A binder for this site on the DUF2250 domain-containing protein from Vulcanisaeta faces a mixed surface. Greasy leucine and methionine side chains lie among arginines and other polar groups, so covering the former can mean stripping water from the latter.

The target sequence is: MDGLTDKDIAVLMHLKRANVDYGKSIAINTGIPLEEVLQILDKLESMGLIERVRGGKTLKRSVAKFKLSNEVRKHHVYYRLSRRGELLVRSLRRGGKAQGT

The starting design, a 73-residue minibinder, is: PSEAEQEEAADIAMQRLAAFTKAPMKNPGLSAKQMISLIREEYLKLPKGLTPKHKADLKELANVLIDIVRMAQ

Predicted starting complex, target first:
């Protein structure tokens, strides 16, 4: 079918603006449903257009204690454009003005 | 050519290659092999005098576009 959709491109453009972001934040900022954003991120990563920066994680306690689970740092997967992704986005933005497709 | 002129030439070349970003959507009657051949021909038409860095960037972009076409198949 199609290689890259308009939603795929929107995610790439968002990552260019944000520099680094994760799925839930991308969904909020693009208006694309989170489940769909996660599928897009997997696709773009498989194509080498985005890459994981770091999987910053905190120890998650399974043993019941006082309420810590909500305060423990969440393990978001952060993405950035790869070199290939930067080149693609740069090529789409060229022309001296916003050149929509 | 000045640094600014070389940068502009590279930008123009990138714009010409960028036309293939949505080639599968815009050309449903072309096969993947035909689209890949067009991308490679466009890459071969790039102006002389580009720096090695710009040539490497444009080659990588052409490869990205080829991968996009292959994914659409």
């Amino acid at each position: 079918m199609d290689g890259l959709t308009d939603k795929d491109i929107a995610v790439l453009m968002h990552l260019k603006r944000a520099n680094v972001d994760y799925g839930k934040s991308i969904a909020i900022n693009t208006g694309i449903p989170l489940e769909e954003v996660l599928q897009i991120l997997d696709k773009l990563e498989s194509m080498g257009l985005i890459e994981r920066v770091r999987g910053g994680k905190t120890l998650k306690r399974s043993v019941a204690k006082f309420k810590l689970s909500n305060e423990v740092r969440k393990h978001h997967v952060y993405y950035r454009l790869s070199r290939r992704g930067e080149l693609l986005v740069r090529s789409l933005r060229r022309g001296g003005k916003a050149q929509g497709t | 050519p000045s640094e600014a002129e070389q940068e502009e030439a590279a930008d123009i070349a990138m714009q010409r290659l960028a036309a293939f970003t949505k080639a599968p959507m815009k050309n449903p009657g072309l096969s993947a092999k035909q689209m890949i051949s067009l991308i490679r021909e466009e890459y071969l038409k790039l102006p002389k005098g580009l720096t090695p860095k710009h040539k490497a960037d444009l080659k990588e972009l052409a490869n990205v576009l080829i991968d996009i076409v292959r994914m659409a198949q």

The binder meets the target with helices 1 and 3. All structures and binding effects here are computed, and none has been tested by experiment. Residues belong to the binder unless marked as the target's.

## Candidate 1

Would I68G with A72L hurt the binder's grip? Yes, predicted binding is far weaker, and the starting design stays.

On helix 3, Ile68 originally nestles against target Gly3, Leu4, Met47 and Leu88, while Ala72 touches target Asp2. The candidate has no reliable placement. Glycine probably empties a hydrophobic patch and destabilizes the helix, though the bulkier leucine may share the blame.

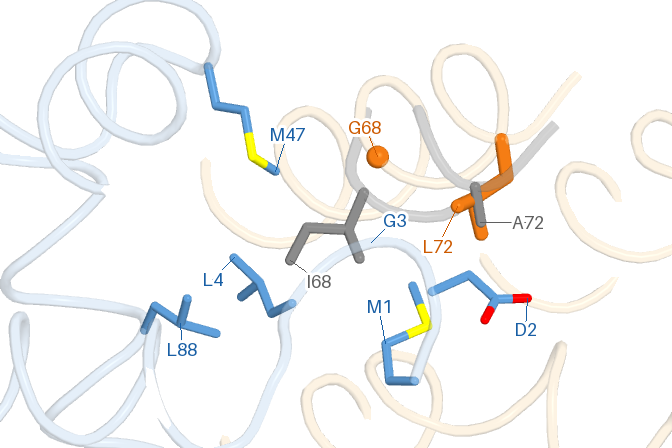
I68G and A72L near target Asp2, Leu4, Met47 and Leu88, with old side chains gray, new ones orange and target residues blue. Here and below, any dashes link polar atoms that lie close in one sampled model; some don't hold up in repeat predictions, and the text doesn't count them.

## Candidate 2

Do D57G, E60K and D67Y tighten or loosen the modelled complex? They loosen it greatly.

These helix 3 acids form salt bridges: Asp57 with target Arg83, Asp67 with target Arg84, and Glu60 with both. Removing them and facing the arginines with lysine plausibly turns attraction into repulsion, and no convincing bound arrangement emerges.

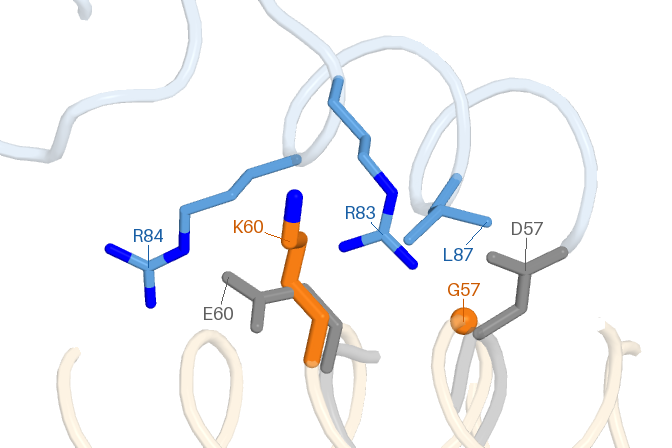
E60K and D57G, overlaid on the earlier pose, beside target Arg83, Arg84 and Leu87.

## Candidate 3

Is D11Q with L61A expected to enhance affinity, reduce it or leave it alone? It is expected to reduce it sharply.

Asp11 on helix 1 pairs with target Arg90 and Arg94, and Leu61 on helix 3 rests against target Leu88 and Ser91. After the swaps, docking is uncertain. Either the lost charge or the lost hydrophobic bulk could be responsible.

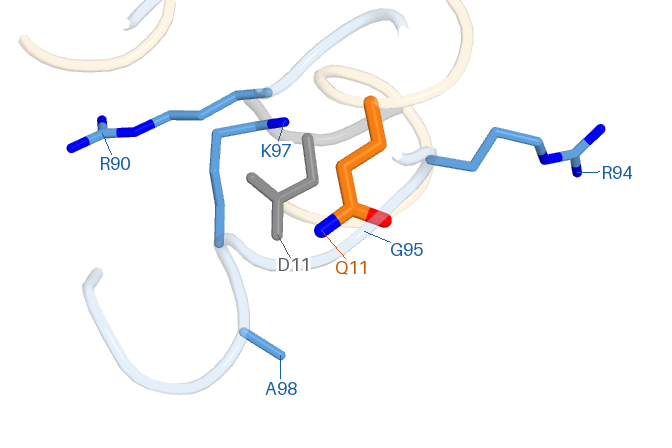
D11Q near target Arg90 and Arg94.

## Candidate 4

Are H54Y and A72S a help, a hindrance or neither? Neither, in the prediction, so the starting design is kept.

On helix 3, His54 has no stable partner, and tyrosine only grazes target Arg90. Ser72 touches target Asp2 just as alanine does. Glu60 loses its bridge to target Arg83, with no evident net cost.

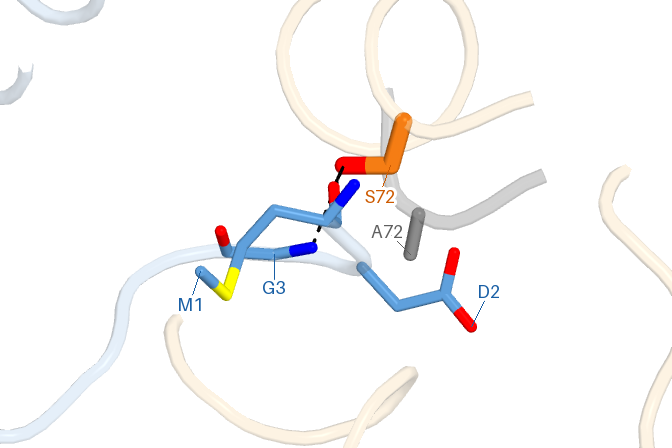
A72S beside target Met1, Asp2 and Gly3.

## Candidate 5

Does Q15T with E60W at least match the best design so far? No, its predicted binding falls far short.

Beforehand, Gln15 on helix 1 leans on target Arg94, and Glu60 contacts target Arg83, Arg84 and Leu87. The new contacts cannot be trusted. Tryptophan may be too large here, and threonine is a poorer helix former than glutamine.

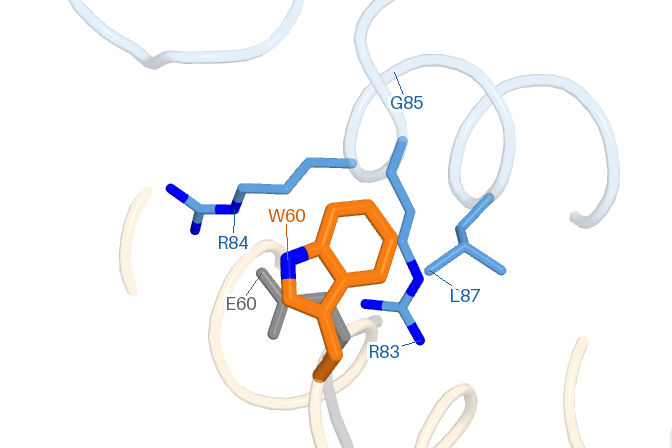
E60W, overlaid on the earlier pose, near target Arg83, Arg84 and Leu87.

## Candidate 6

How does predicted affinity change with M14L, E60I and M71L? It rises, and all three swaps are carried forward.

Ile60 gives up the glutamate's salt bridges but still lies against target Arg84 and Leu87, whose hydrocarbon portions may suit it. On helix 1, Leu14 keeps methionine's contacts with target Arg90 and Ser91 but loses target Leu87. On helix 3, Leu71 keeps target Met47 and trades target Lys43 for Gly3.

Branched side chains have less flexibility to lose on binding, which may help, but no single swap can be credited.

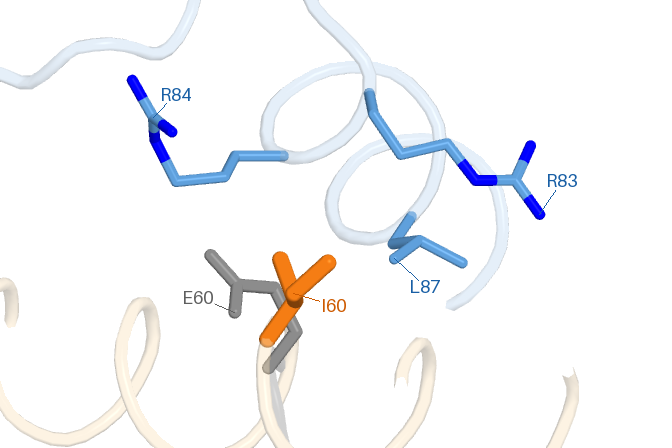
E60I beside target Arg83, Arg84 and Leu87.

## Candidate 7

Would L14M with A72S weaken the hold on the target? Yes, modelled binding weakens.

The binder shifts. Met14 touches target Ser91 but lacks leucine's contact with target Arg90, while position 72 stays against target Asp2. Lys53 also nears the like-charged target Arg83. Since A72S appears harmless in candidate 4, suspicion falls on methionine, without proof.

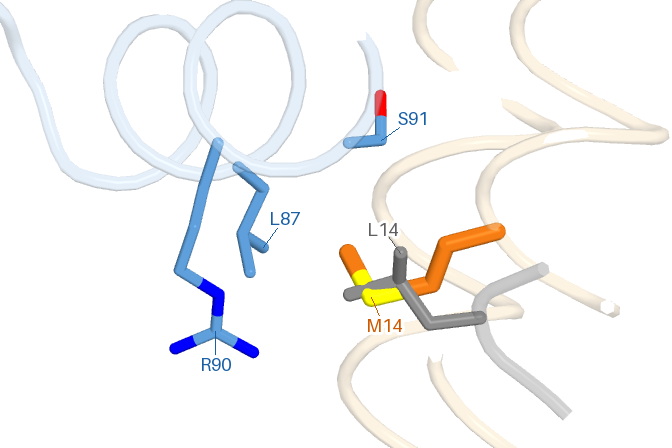
L14M near target Leu87, Arg90 and Ser91.

## Candidate 8

In the model, does A18S tighten or loosen the complex? It tightens it, and this becomes the best design so far.

Ala18 on helix 1 already sits against target Ser91. Serine preserves that fit and adds a hydrogen bond to the same residue. This bond likely explains the gain, which comes even though Leu14 loses contact with target Arg90.

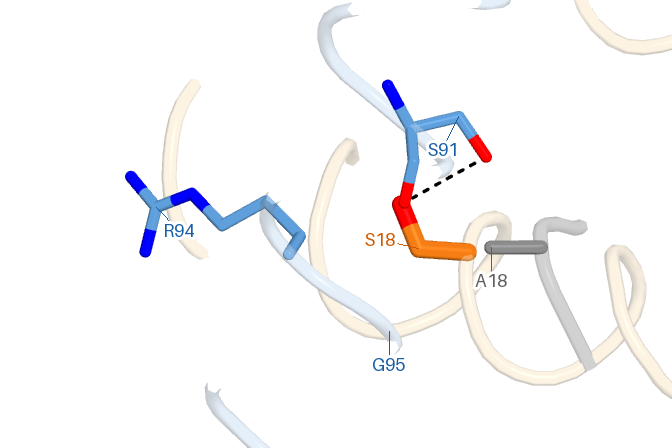
A18S beside target Ser91, Arg94 and Gly95.

## Candidate 9

Is L71T affinity-enhancing, affinity-reducing or neutral? It is computed to be strongly affinity-reducing.

Leu71 covers target Gly3 and Met47, whereas the shorter, more polar threonine makes no lasting contact. Ile68 picks up target Met47, apparently without compensating. This lone swap suggests that position 71 needs nonpolar reach.

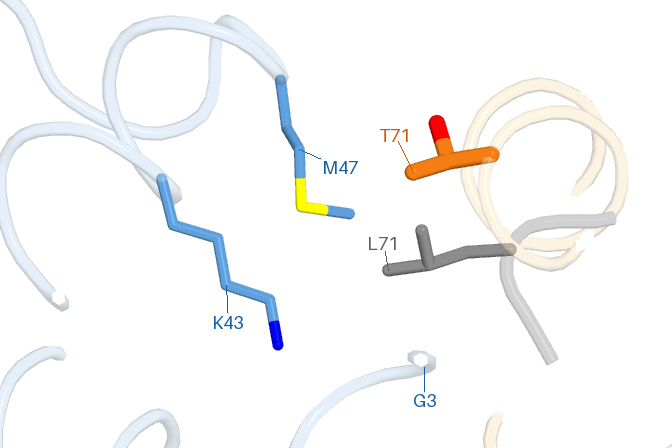
L71T near target Gly3, Lys43 and Met47.

## Candidate 10

What is the verdict on I60Q with A72T: help, hindrance or neither? They are a major hindrance to predicted binding.

Ile60 lies against target Arg84 and Leu87, and Ala72 against target Asp2, but the candidate finds no dependable fit. Glutamine offers neither isoleucine's greasy surface nor glutamate's charge, and threonine may crowd position 72.

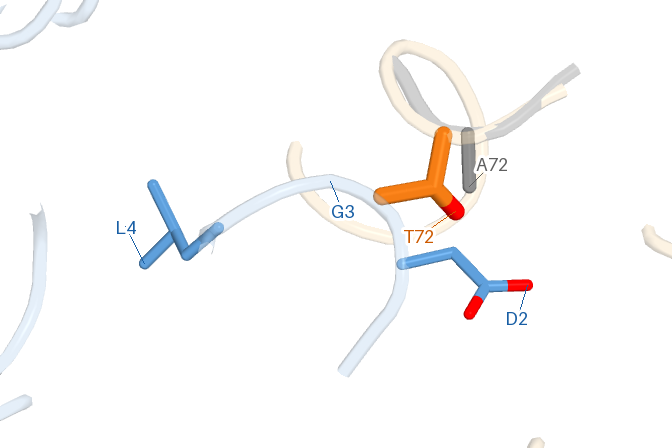
A72T, overlaid on the earlier pose, beside target Asp2, Gly3 and Leu4.

## Candidate 11

Do L14E, D57T and D67L clear the bar set by the best design so far? No, computed binding misses it by a wide margin.

Leu14 now touches target Ser91 and Arg94, while Asp57 and Asp67 bridge to target Arg83 and Arg84. The swaps leave the binding geometry unresolved. Losing both bridges while putting charge at a packing position is a plausible cause.

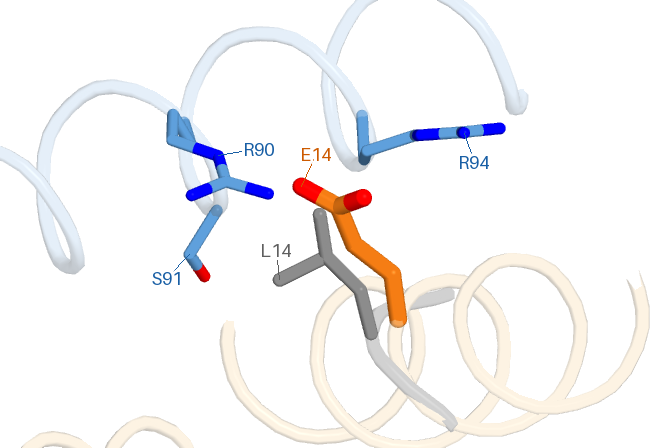
L14E, overlaid on the earlier pose, near target Arg90, Ser91 and Arg94.

## Candidate 12

What happens to predicted affinity with S18N and D57E? It falls steeply.

Ser18 hydrogen-bonds to target Ser91, and Asp57 contacts target Arg83 and Leu87. Both replacements keep similar chemistry but are larger, and no credible complex results. Size may therefore matter at one or both positions.

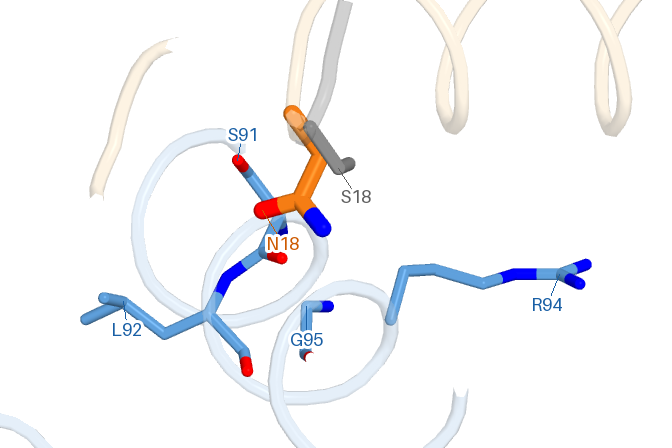
S18N, overlaid on the earlier pose, near target Ser91, Leu92 and Arg94.

## Candidate 13

Would Q15R with N27D hurt the binder's grip? No, the predicted grip improves, and both swaps are kept.

Gln15 only brushes target Arg94, and Arg15 puts a like charge near it. Position 27, in a loop, has no consistent target contact before or after. These contacts do not explain the gain, though new ones elsewhere may contribute: Lys22 with target Gly95, and Ile68 with target Gly3.

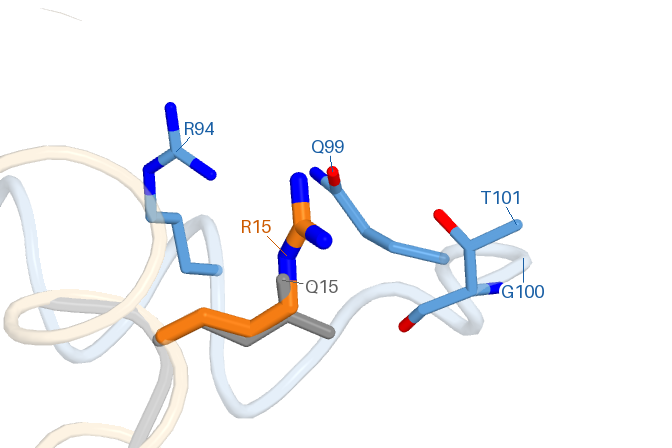
Q15R near target Arg94, Gln99 and Thr101.

## Candidate 14

Do T21V, K22P and A72S make the modelled complex tighter or looser? They make it much looser.

On helix 1, Val21 retains threonine's contacts with target Ser91 and Leu92 but loses target Met1. Pro22 lacks lysine's contact with target Gly95, and position 72 still meets target Asp2. Proline disrupts helical hydrogen bonding, making it a likely, though unconfirmed, cause.

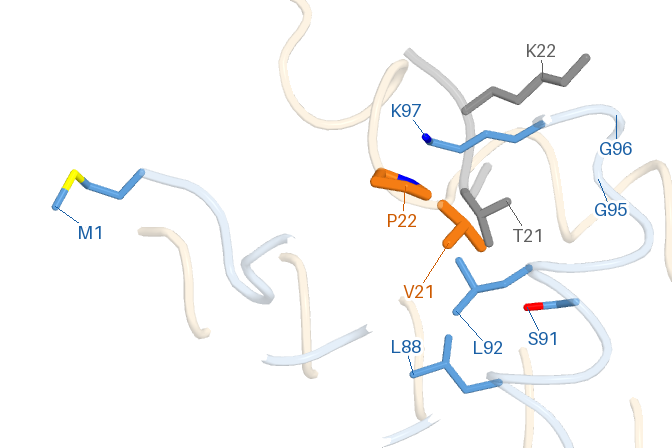
T21V and K22P near target Met1, Ser91, Leu92 and Gly95.

## Candidate 15

Should R15Q, K26R and L71M together be classed as enhancing, reducing or neutral? They reduce predicted affinity.

Gln15 replaces a like-charge approach to target Arg94 with a hydrogen bond, and position 26 on helix 1 remains without a firm partner. Met71 keeps target Met47 but trades target Gly3 for Lys43, and Ile68 also loses target Gly3. Poorer packing there may outweigh the new bond.

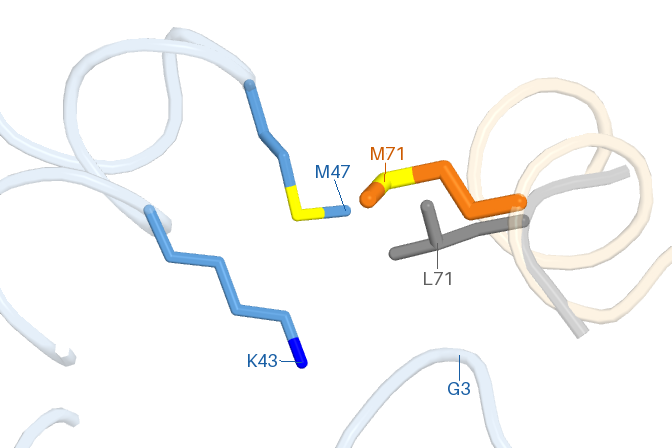
L71M beside target Gly3, Lys43 and Met47.

## Candidate 16

Do P24L and L44E help binding, hinder it or do neither? They help, by the prediction, and both are retained.

Neither position 24 on helix 1 nor position 44 on helix 2 holds a target contact before or after, so the effect seems indirect. Replacing proline might regularize helix 1. The binder shifts: Glu7 and Asp11 gain bridges to target Arg90, and Leu14 reaches target Leu87. Arg15 moves clear of target Arg94, although Asp11 loses its bridge to that residue.

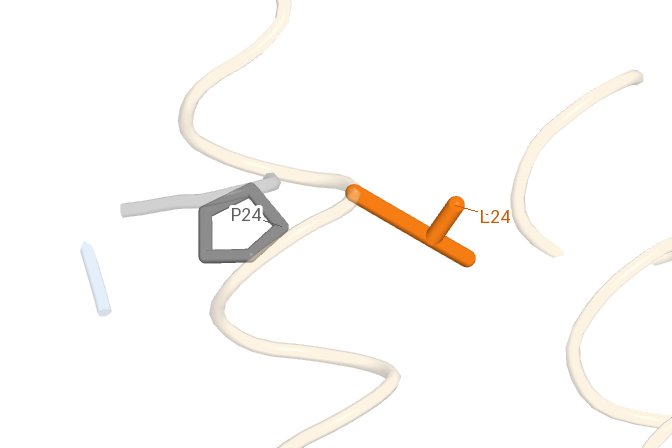
P24L, with the old binder overlaid on the new pose and no target residue near enough to draw.

## What the target wants

Candidate 16 is the best overall, with a confidently modelled interface and far better predicted binding than the start. It carries M14L, Q15R, A18S, P24L, N27D, L44E, E60I and M71L.

Its sequence is: PSEAEQEEAADIALRRLSAFTKALMKDPGLSAKQMISLIREEYEKLPKGLTPKHKADLKILANVLIDIVRLAQ

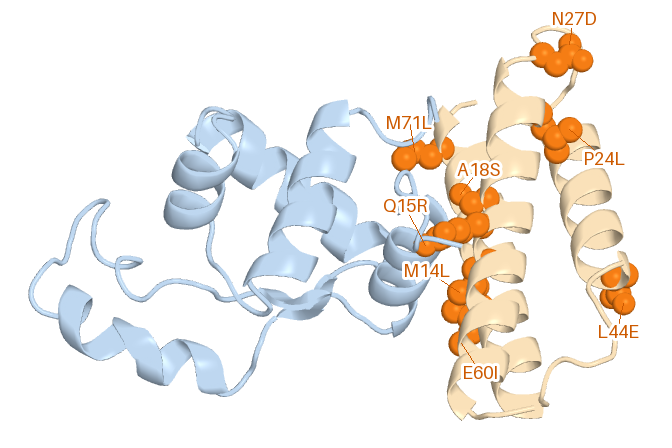
The final complex, with the target pale blue, the binder pale orange and side chains that differ from the start as orange spheres.

The predictions favor an aliphatic face on helix 3, where Ile60, Leu61, Val64, Ile68 and Leu71 cover target Leu4, Met47, Leu49, Leu87 and Leu88. On helix 1, they favor leucine at 14 and a small hydrogen-bonding serine at 18, both against target Ser91. Acids border this core: Glu7 and Asp11 meet target Arg90, Asp57 meets target Arg83, and Asp67 meets target Arg84.

The evidence is cleanest for keeping Ser18 and avoiding a short polar residue at 71, since those swaps are tested alone. Combined swaps argue more tentatively against shrinking 61 or 68, removing the bordering acids, enlarging 18 or 57, placing lysine, glutamine or tryptophan at 60, or introducing proline into helix 1.